# Nanobody designs against thiamine biosynthesis protein ThiS from Thermoprotei

Target sequence: MVKVIILPNGDEVSIKFSRPVRLINVLKELGFNPEGVVALRGDELITEDDVVSDDDLLKLIKVRSFG

Starting nanobody, numbered sequentially along the chain: QVQLQESGGGLVMTGGSLRLSCAVSGRTSSVDRLAWFRQAPGKEREFVSGMVVVSGATYSADSVKDRFTISRDKTKNTVYLQMNSLKPEDTAVYYCAAATTYTLNGYDDEKAYDYWGQGTQVTVSS

In silico complex, binder last:
């Protein structure tokens, strides 16, 4: 399972998958817009095309556009 | 650990509307996904509409997406299915379902849901 921490509110969810998947698929299943979040795998910034494995810890940081 | 109880089913005329309710109790904070499925006599159970709890995003089967709306009242731990423009082919037992784990590409797969209500009958007459 992959543990996902949603910031700033601190919600914690787990995702079950049998094979590594791209971050974009994780975001789709959780219902988040890729342009509205910044993703960290551990301490590493990753993008929607990066692969997520079942031992990873993801932090999704909701971001606000500057307007 | 999660209990689901549907209500609001009944007999309704073609073109009518009906709102189903699903009371969610038990470990409600562990629920990640909520959905409605239905099963007509002699057919397999099929996905109707669902919600991803962490984001509030919703998904619906193509056959109902313009007529049915899933919603949630967090304060009452209740999920609703608003059904408008009902047709005889909507006649089925409607089930509320909950998942406590996200499964990729599982939002419309009944095997991804761990907890089920007993169902409520909806009959649409011509």

All structures here were computer models, and the effects on binding were predicted from them rather than measured.

## Tyr59Phe and Leu104Ile

The variant carrying Tyr59Phe and Leu104Ile was predicted to bind about as tightly as the starting design. In CDR2, Phe59 lacked the hydroxyl that had hydrogen-bonded to the backbone of target Lys28. In CDR3, Ile104 kept leucine's contacts with target Phe17, Val21 and Glu29, traded Asn25 for Ile15 and Val26, and added a backbone hydrogen bond with Lys16. Gains and losses may have cancelled, and the starting design remained the running best.

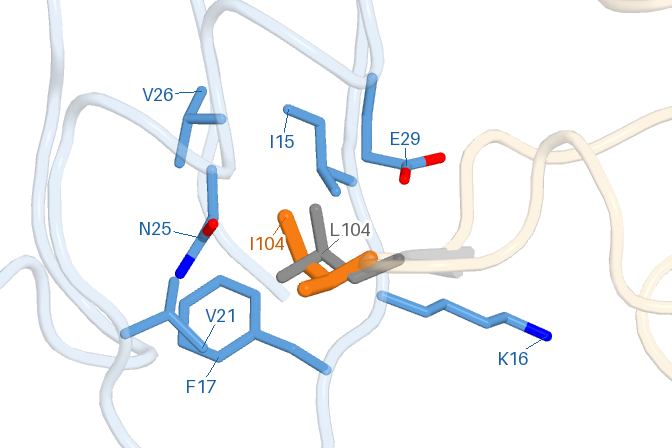
Leu104Ile near target Lys16, Phe17, Val21 and Glu29, with the old side chain gray, the new one orange and target residues blue. Only one of the repeated predictions is pictured each time, with dashes for its possible hydrogen bonds; the text goes by what most predictions agree on, which may be fewer bonds.

## Ser55Gly and Tyr107Lys

Predicted binding fell after Ser55Gly and Tyr107Lys, and the binder could not be placed reliably. Ser55 in CDR2 had hydrogen-bonded to the backbone of target Leu30 and rested against Gly31 and Phe32, while Tyr107 in CDR3 only grazed Glu29. Losing the serine hydroxyl was a plausible cause, though the mutations were not separated.

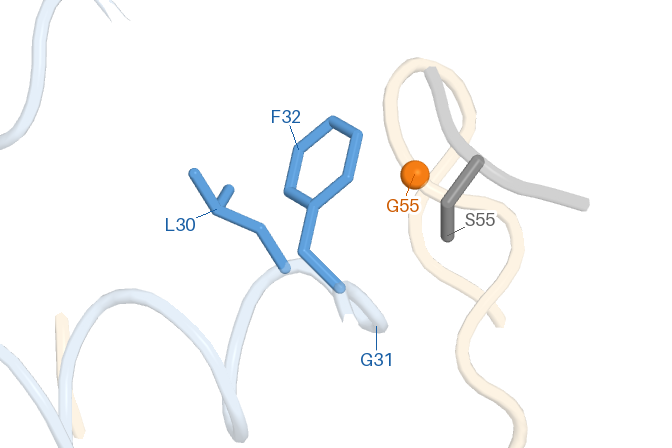
Ser55Gly beside target Leu30, Gly31 and Phe32.

## Leu104Gln

Leu104Gln was expected to weaken binding. Leucine had lain against target Phe17, Val21, Asn25 and Glu29, whereas the glutamine design had no dependable pose. A polar amide probably suited the hydrophobic Phe17 and Val21 poorly.

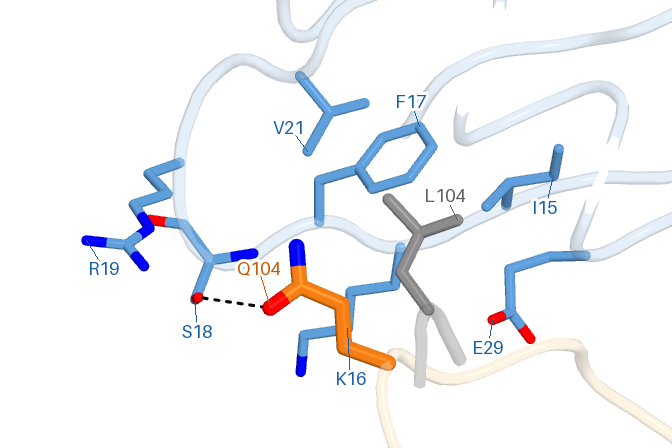
Leu104Gln near target Phe17, Val21 and Glu29.

## Tyr102Pro

In the Tyr102Pro variant, the binder's modelled hold on the target was weaker, and its placement was uncertain. Tyr102 in CDR3 had covered target Val13, Ile15 and Leu30 and made a backbone hydrogen bond with Lys16. Proline has no backbone NH and restricts the chain's shape, so it likely disrupted pairing with the target backbone.

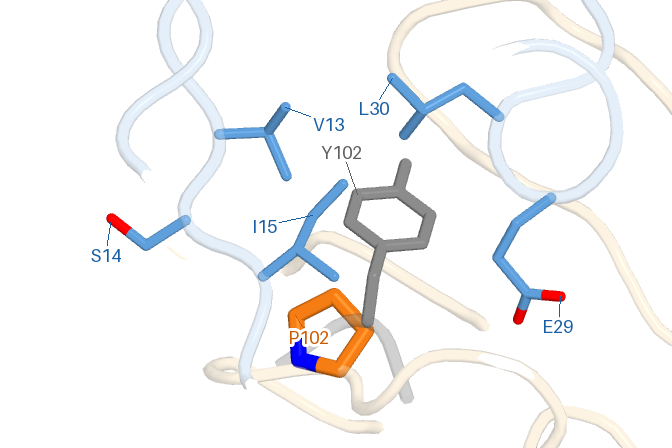
Tyr102Pro near target Val13, Ile15 and Leu30.

## Arg33Gln and Ser55Asp

When Arg33Gln and Ser55Asp were put into the binder, predicted affinity fell and no convincing complex emerged. Glutamine could not reproduce the salt bridge from Arg33 in CDR1 to target Glu29. Aspartate, normally charged, could not replace serine as a hydrogen-bond donor to the backbone of target Leu30. Either loss might have been enough.

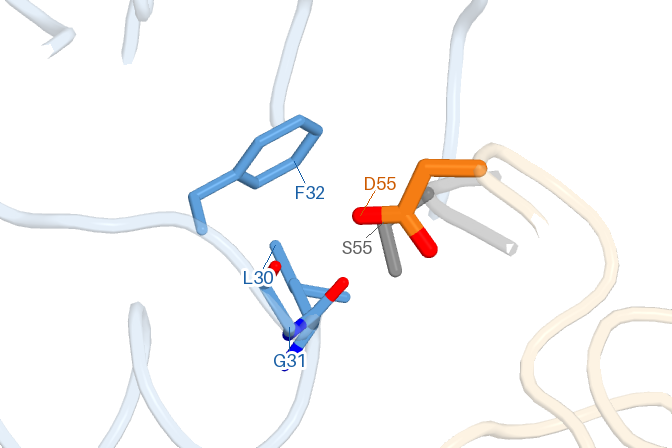
Ser55Asp, laid onto the earlier design's pose, beside target Leu30, Gly31 and Phe32.

## Asp32Ala, Tyr102Ile and Asn105Lys

The variant with Asp32Ala, Tyr102Ile and Asn105Lys was predicted to bind far more tightly, and it became the running best. Ile102 touched target Val13 and Glu29 and made backbone hydrogen bonds with Ser14 as well as Lys16. Its binder neighbours also gained contacts, Thr101 with target Ser14 and Ile15, and Thr103 with Lys16.

Ala32 in CDR1 brushed target Val13, where aspartate had made no lasting contact, and Lys105 kept asparagine's backbone hydrogen bond to Glu29. Isoleucine favors an extended backbone and may have helped CDR3 lie along the target's strand, but no mutation could be credited individually.

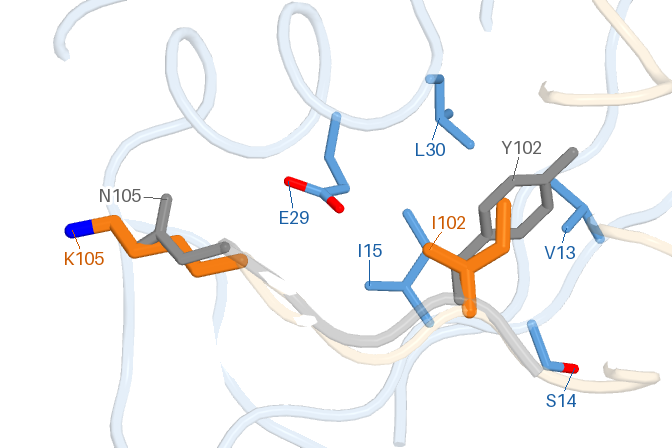
Tyr102Ile and Asn105Lys near target Val13, Ser14, Ile15 and Glu29.

## Arg33Tyr, Ala57Val and Ile102Leu

Computed binding dropped sharply after Arg33Tyr, Ala57Val and Ile102Leu, leaving no trustworthy pose. Tyrosine removed the charge that paired with target Glu29, valine added bulk where Ala57 in CDR2 met target Gly31, and leucine shifted the branching at a residue paired with target Ser14 and Lys16. Any of these could have contributed.

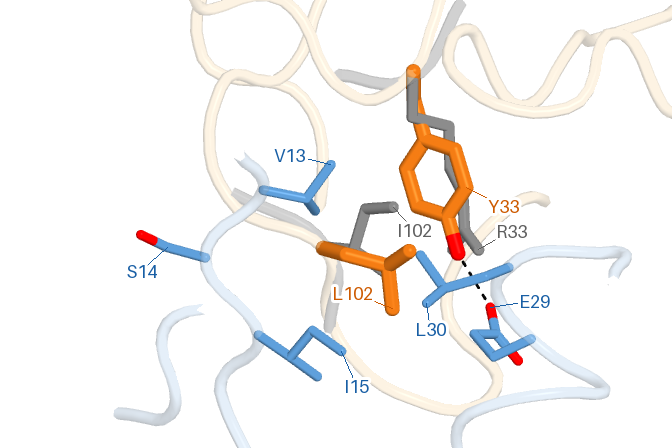
Ile102Leu and Arg33Tyr near target Val13, Ser14, Ile15 and Glu29.

## Arg33Leu and Gly106Leu

Arg33Leu with Gly106Leu was expected to weaken binding. Arg33 had held target Glu29 through a salt bridge and a hydrogen bond to its backbone, while Gly106 in CDR3 had only skimmed it. Neither leucine kept a stable target contact, and binder Thr103 lost Lys16. The missing charge pair was a likely, though not isolated, cause.

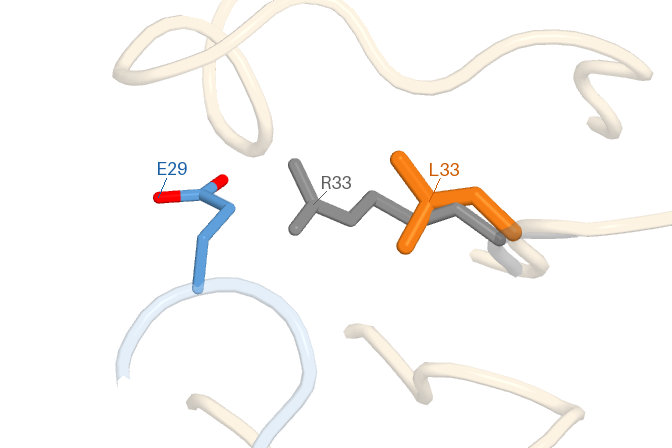
Arg33Leu beside target Glu29.

## Tyr107Asp

In the Tyr107Asp variant, the binder's predicted grip was weaker. Both side chains made only marginal contact with target Glu29, but aspartate brought a like charge near it, and repulsion may have unsettled the interface. Binder Ile102 gained target Ile15, but Arg33 lost its hydrogen bond to the Glu29 backbone, and Thr103 and Leu104 lost their links to Lys16.

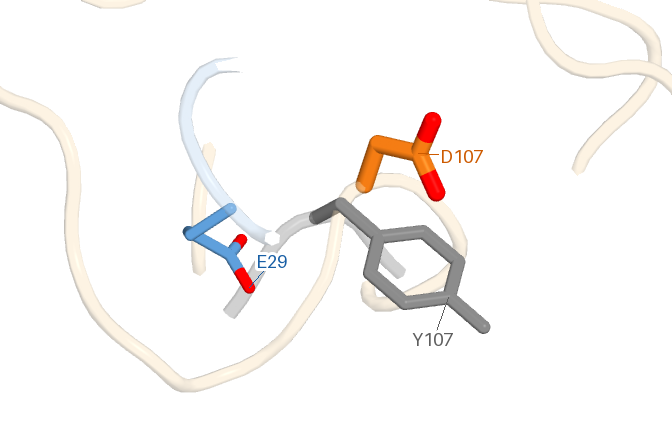
Tyr107Asp beside target Glu29.

## Ser55Tyr

With Ser55Tyr in the binder, predicted affinity fell steeply. Tyrosine still touched target Gly31 and Phe32 and reached Lys62, but gave up the hydrogen bond to the Leu30 backbone. Binder Val54 also lost target Phe32, and Arg33 lost its bond to the Glu29 backbone. The site appeared to need a hydroxyl close to the main chain, which tyrosine held too far out.

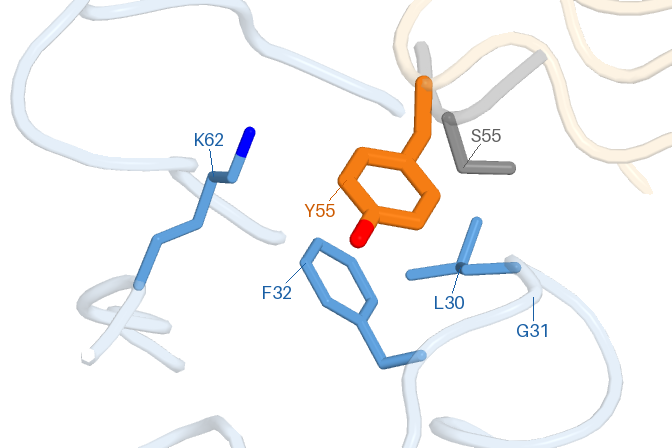
Ser55Tyr near target Leu30, Gly31, Phe32 and Lys62.

## Thr103Asp and Leu104Val

The Thr103Asp and Leu104Val variant was predicted to bind less tightly than the running best. Asp103 touched target Lys16, as threonine had, without forming a salt bridge. The shorter Val104 kept its Lys16 backbone bond and its contacts with target Phe17, Val21 and Glu29, but no longer reached Asn25. Poorer filling of this patch or the added charge may have been responsible.

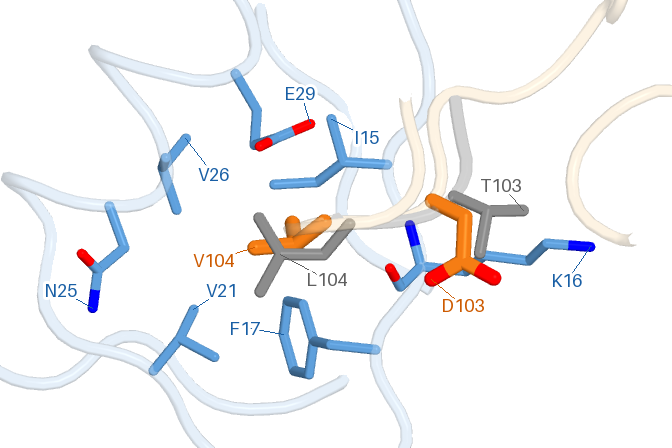
Leu104Val and Thr103Asp near target Lys16, Phe17, Val21 and Asn25.

## Ser55Phe

Modelled binding after Ser55Phe was greatly reduced, and the binder found no reliable position. Phenylalanine could not hydrogen-bond to the backbone of target Leu30 and probably crowded Gly31 and Phe32. As with tyrosine, a ring was a poor substitute for serine.

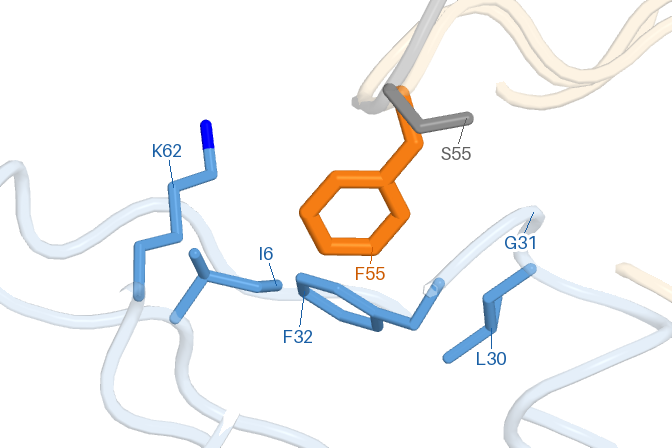
Ser55Phe near target Leu30, Gly31 and Phe32.

## Thr101Arg

Thr101Arg was expected to weaken binding. Arginine kept threonine's contacts with target Met1, Ser14 and Lys16 but lost Ile15, and binder Thr103 slipped off Lys16. A long, positive side chain may have been unwelcome beside that lysine.

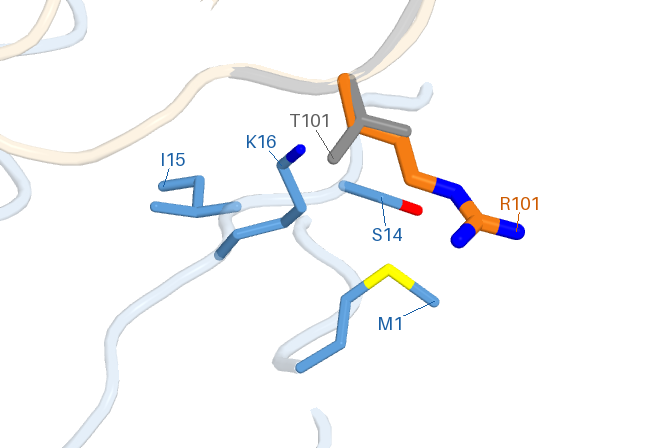
Thr101Arg near target Met1, Ser14, Ile15 and Lys16.

## Val52Met

In the Val52Met variant, the binder's computed hold was weaker. Methionine in CDR2 touched target Leu30 just as valine had, but its length may have displaced its neighbours. Although binder Ile102 gained target Ile15, Val54 lost Val13, Thr103 lost Lys16, and Arg33 lost its bond to the Glu29 backbone.

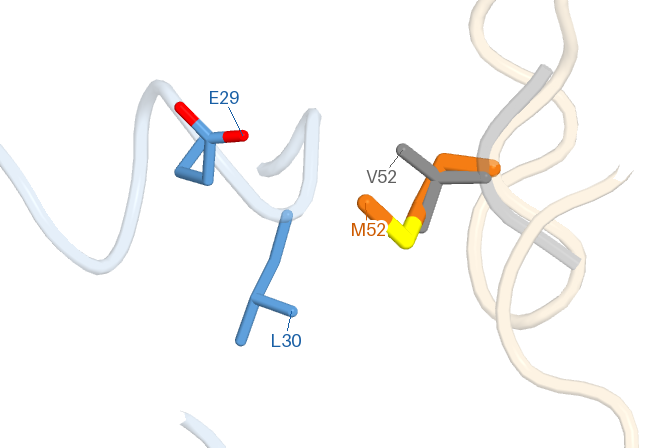
Val52Met beside target Glu29 and Leu30.

## Tyr59Ser and Thr101Trp

When Tyr59Ser and Thr101Trp went into the binder, predicted affinity fell a long way. Serine was apparently too short to make tyrosine's hydrogen bonds to the backbone of target Lys28 and Glu29. Trp101 touched target Met1, Ser14 and Lys16 but not Ile15, and its bulk may have disturbed CDR3, where Ile102 shifted from target Val13 to Ile15 and Thr103 lost Lys16. Each mutation's share was unknown.

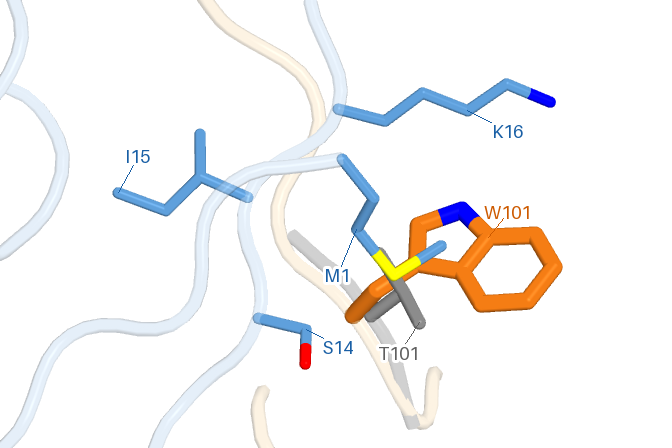
Thr101Trp near target Met1, Ser14, Ile15 and Lys16.

## Thr101Ile

Taken alone, Thr101Ile was predicted to tighten binding, and this design became the running best. Isoleucine touched target Met1, Ser14 and Lys16 and lost Ile15, exactly as arginine and tryptophan had, so those contacts did not explain the gain. It did leave binder Thr103 against target Lys16. Isoleucine may have preserved threonine's strand-friendly β-branching while offering more nonpolar surface.

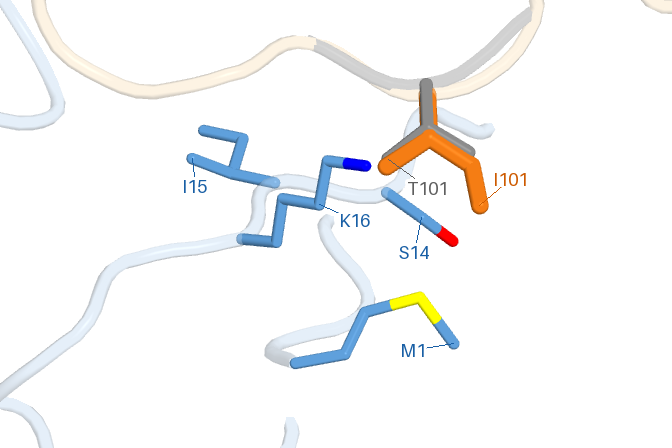
Thr101Ile near target Met1, Ser14, Ile15 and Lys16.

## Ile102Val and Leu104Tyr

Predicted binding improved after Ile102Val and Leu104Tyr, and both were carried into the running best. Val102 kept the backbone bonds with target Ser14 and Lys16 and moved from Val13 to Ile15 and Leu30. Tyr104 kept its Lys16 backbone bond, covered target Phe17, Val21 and Glu29, and reached Asn25, which leucine had not touched in the preceding model. Binder Val54 gained target Ile6, while Arg33 packed less against Glu29 but kept its salt bridge. Together, the smaller valine and broader ring may have fitted the hydrophobic surface more closely.

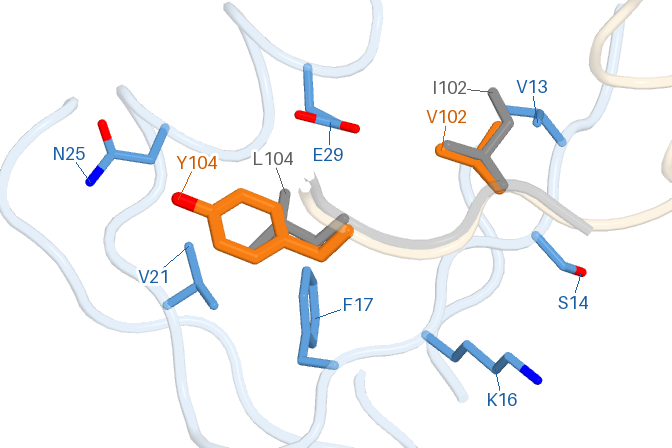
Leu104Tyr and Ile102Val near target Ser14, Lys16, Phe17, Val21 and Asn25.

## Arg33Ile, Ser55Ile and Thr103Asp

Arg33Ile, Ser55Ile and Thr103Asp together were expected to weaken binding severely, and they gave no credible pose. The isoleucines could form neither the salt bridge to target Glu29 nor the hydrogen bond to the Leu30 backbone. Losing both polar anchors was a plausible cause, while the effect of Asp103, replacing a residue that had touched target Lys16, could not be separated.

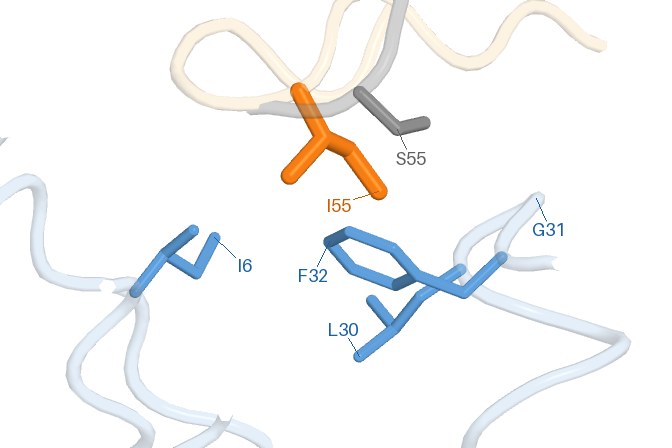
Ser55Ile near target Leu30, Gly31 and Phe32.

## Val102His

In the Val102His variant, the binder's modelled hold was much weaker. Histidine kept valine's backbone bonds and its contacts with target Ile15 and Leu30, and even added a hydrogen bond to Glu29. However, binder Val54 lost target Ile6, Ala57 lost Gly31, and Ile101 lost Ser14. A polar ring between hydrophobic residues probably cost more than the new bond returned.

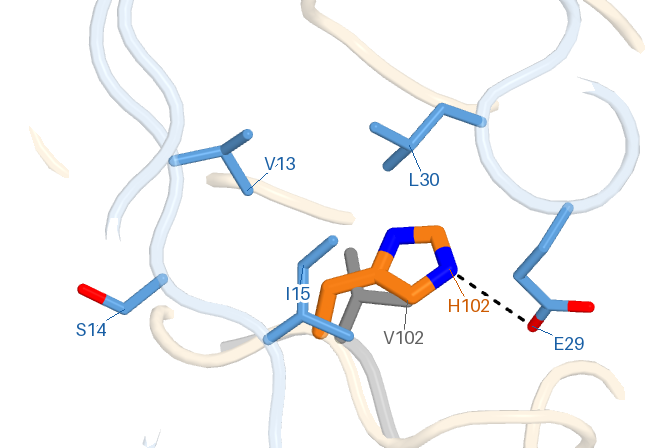
Val102His near target Ile15, Glu29 and Leu30.

## The best design and what the predictions favored

The overall best design carried Asp32Ala, Thr101Ile, Tyr102Val, Leu104Tyr and Asn105Lys. It had a confidently modelled interface and was predicted to bind far more tightly than the starting nanobody.

Final sequence: QVQLQESGGGLVMTGGSLRLSCAVSGRTSSVARLAWFRQAPGKEREFVSGMVVVSGATYSADSVKDRFTISRDKTKNTVYLQMNSLKPEDTAVYYCAAATIVTYKGYDDEKAYDYWGQGTQVTVSS

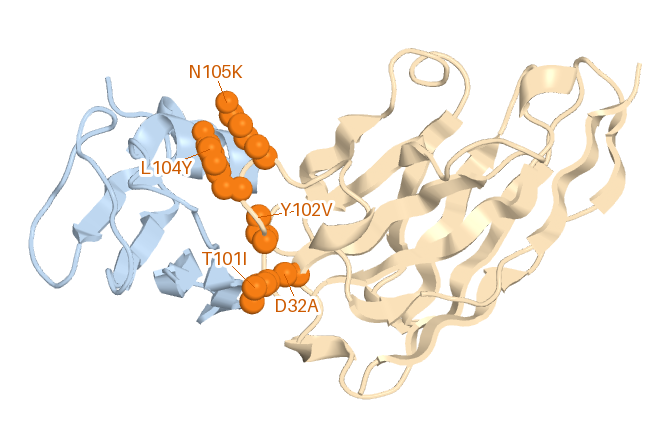
The whole final complex, with the target pale blue, the binder pale orange and side chains that differ from the start as orange spheres.

The predictions favored a CDR3 that paired its backbone with target Ser14 and Lys16 through binder positions 102 and 104. The best combination placed β-branched, hydrophobic residues at 101 and 102, with tyrosine at 104 over target Phe17 and Val21. Proline or histidine at 102, glutamine at 104 and arginine at 101 were each disfavored.

Around the end of the target's helix, the predictions favored keeping binder Arg33 for its salt bridge to Glu29 and the small Ser55 for its hydrogen bond to the Leu30 backbone. Every design that replaced either fared worse, although Arg33 was never changed alone. Compact Val52, Val54 and Ala57 supplied the surrounding packing, while Tyr59 and the backbone of Lys105 added hydrogen bonds to target Glu29. The changes to avoid here were a ring at binder position 55, a longer side chain such as methionine at 52, and a negative charge at 107.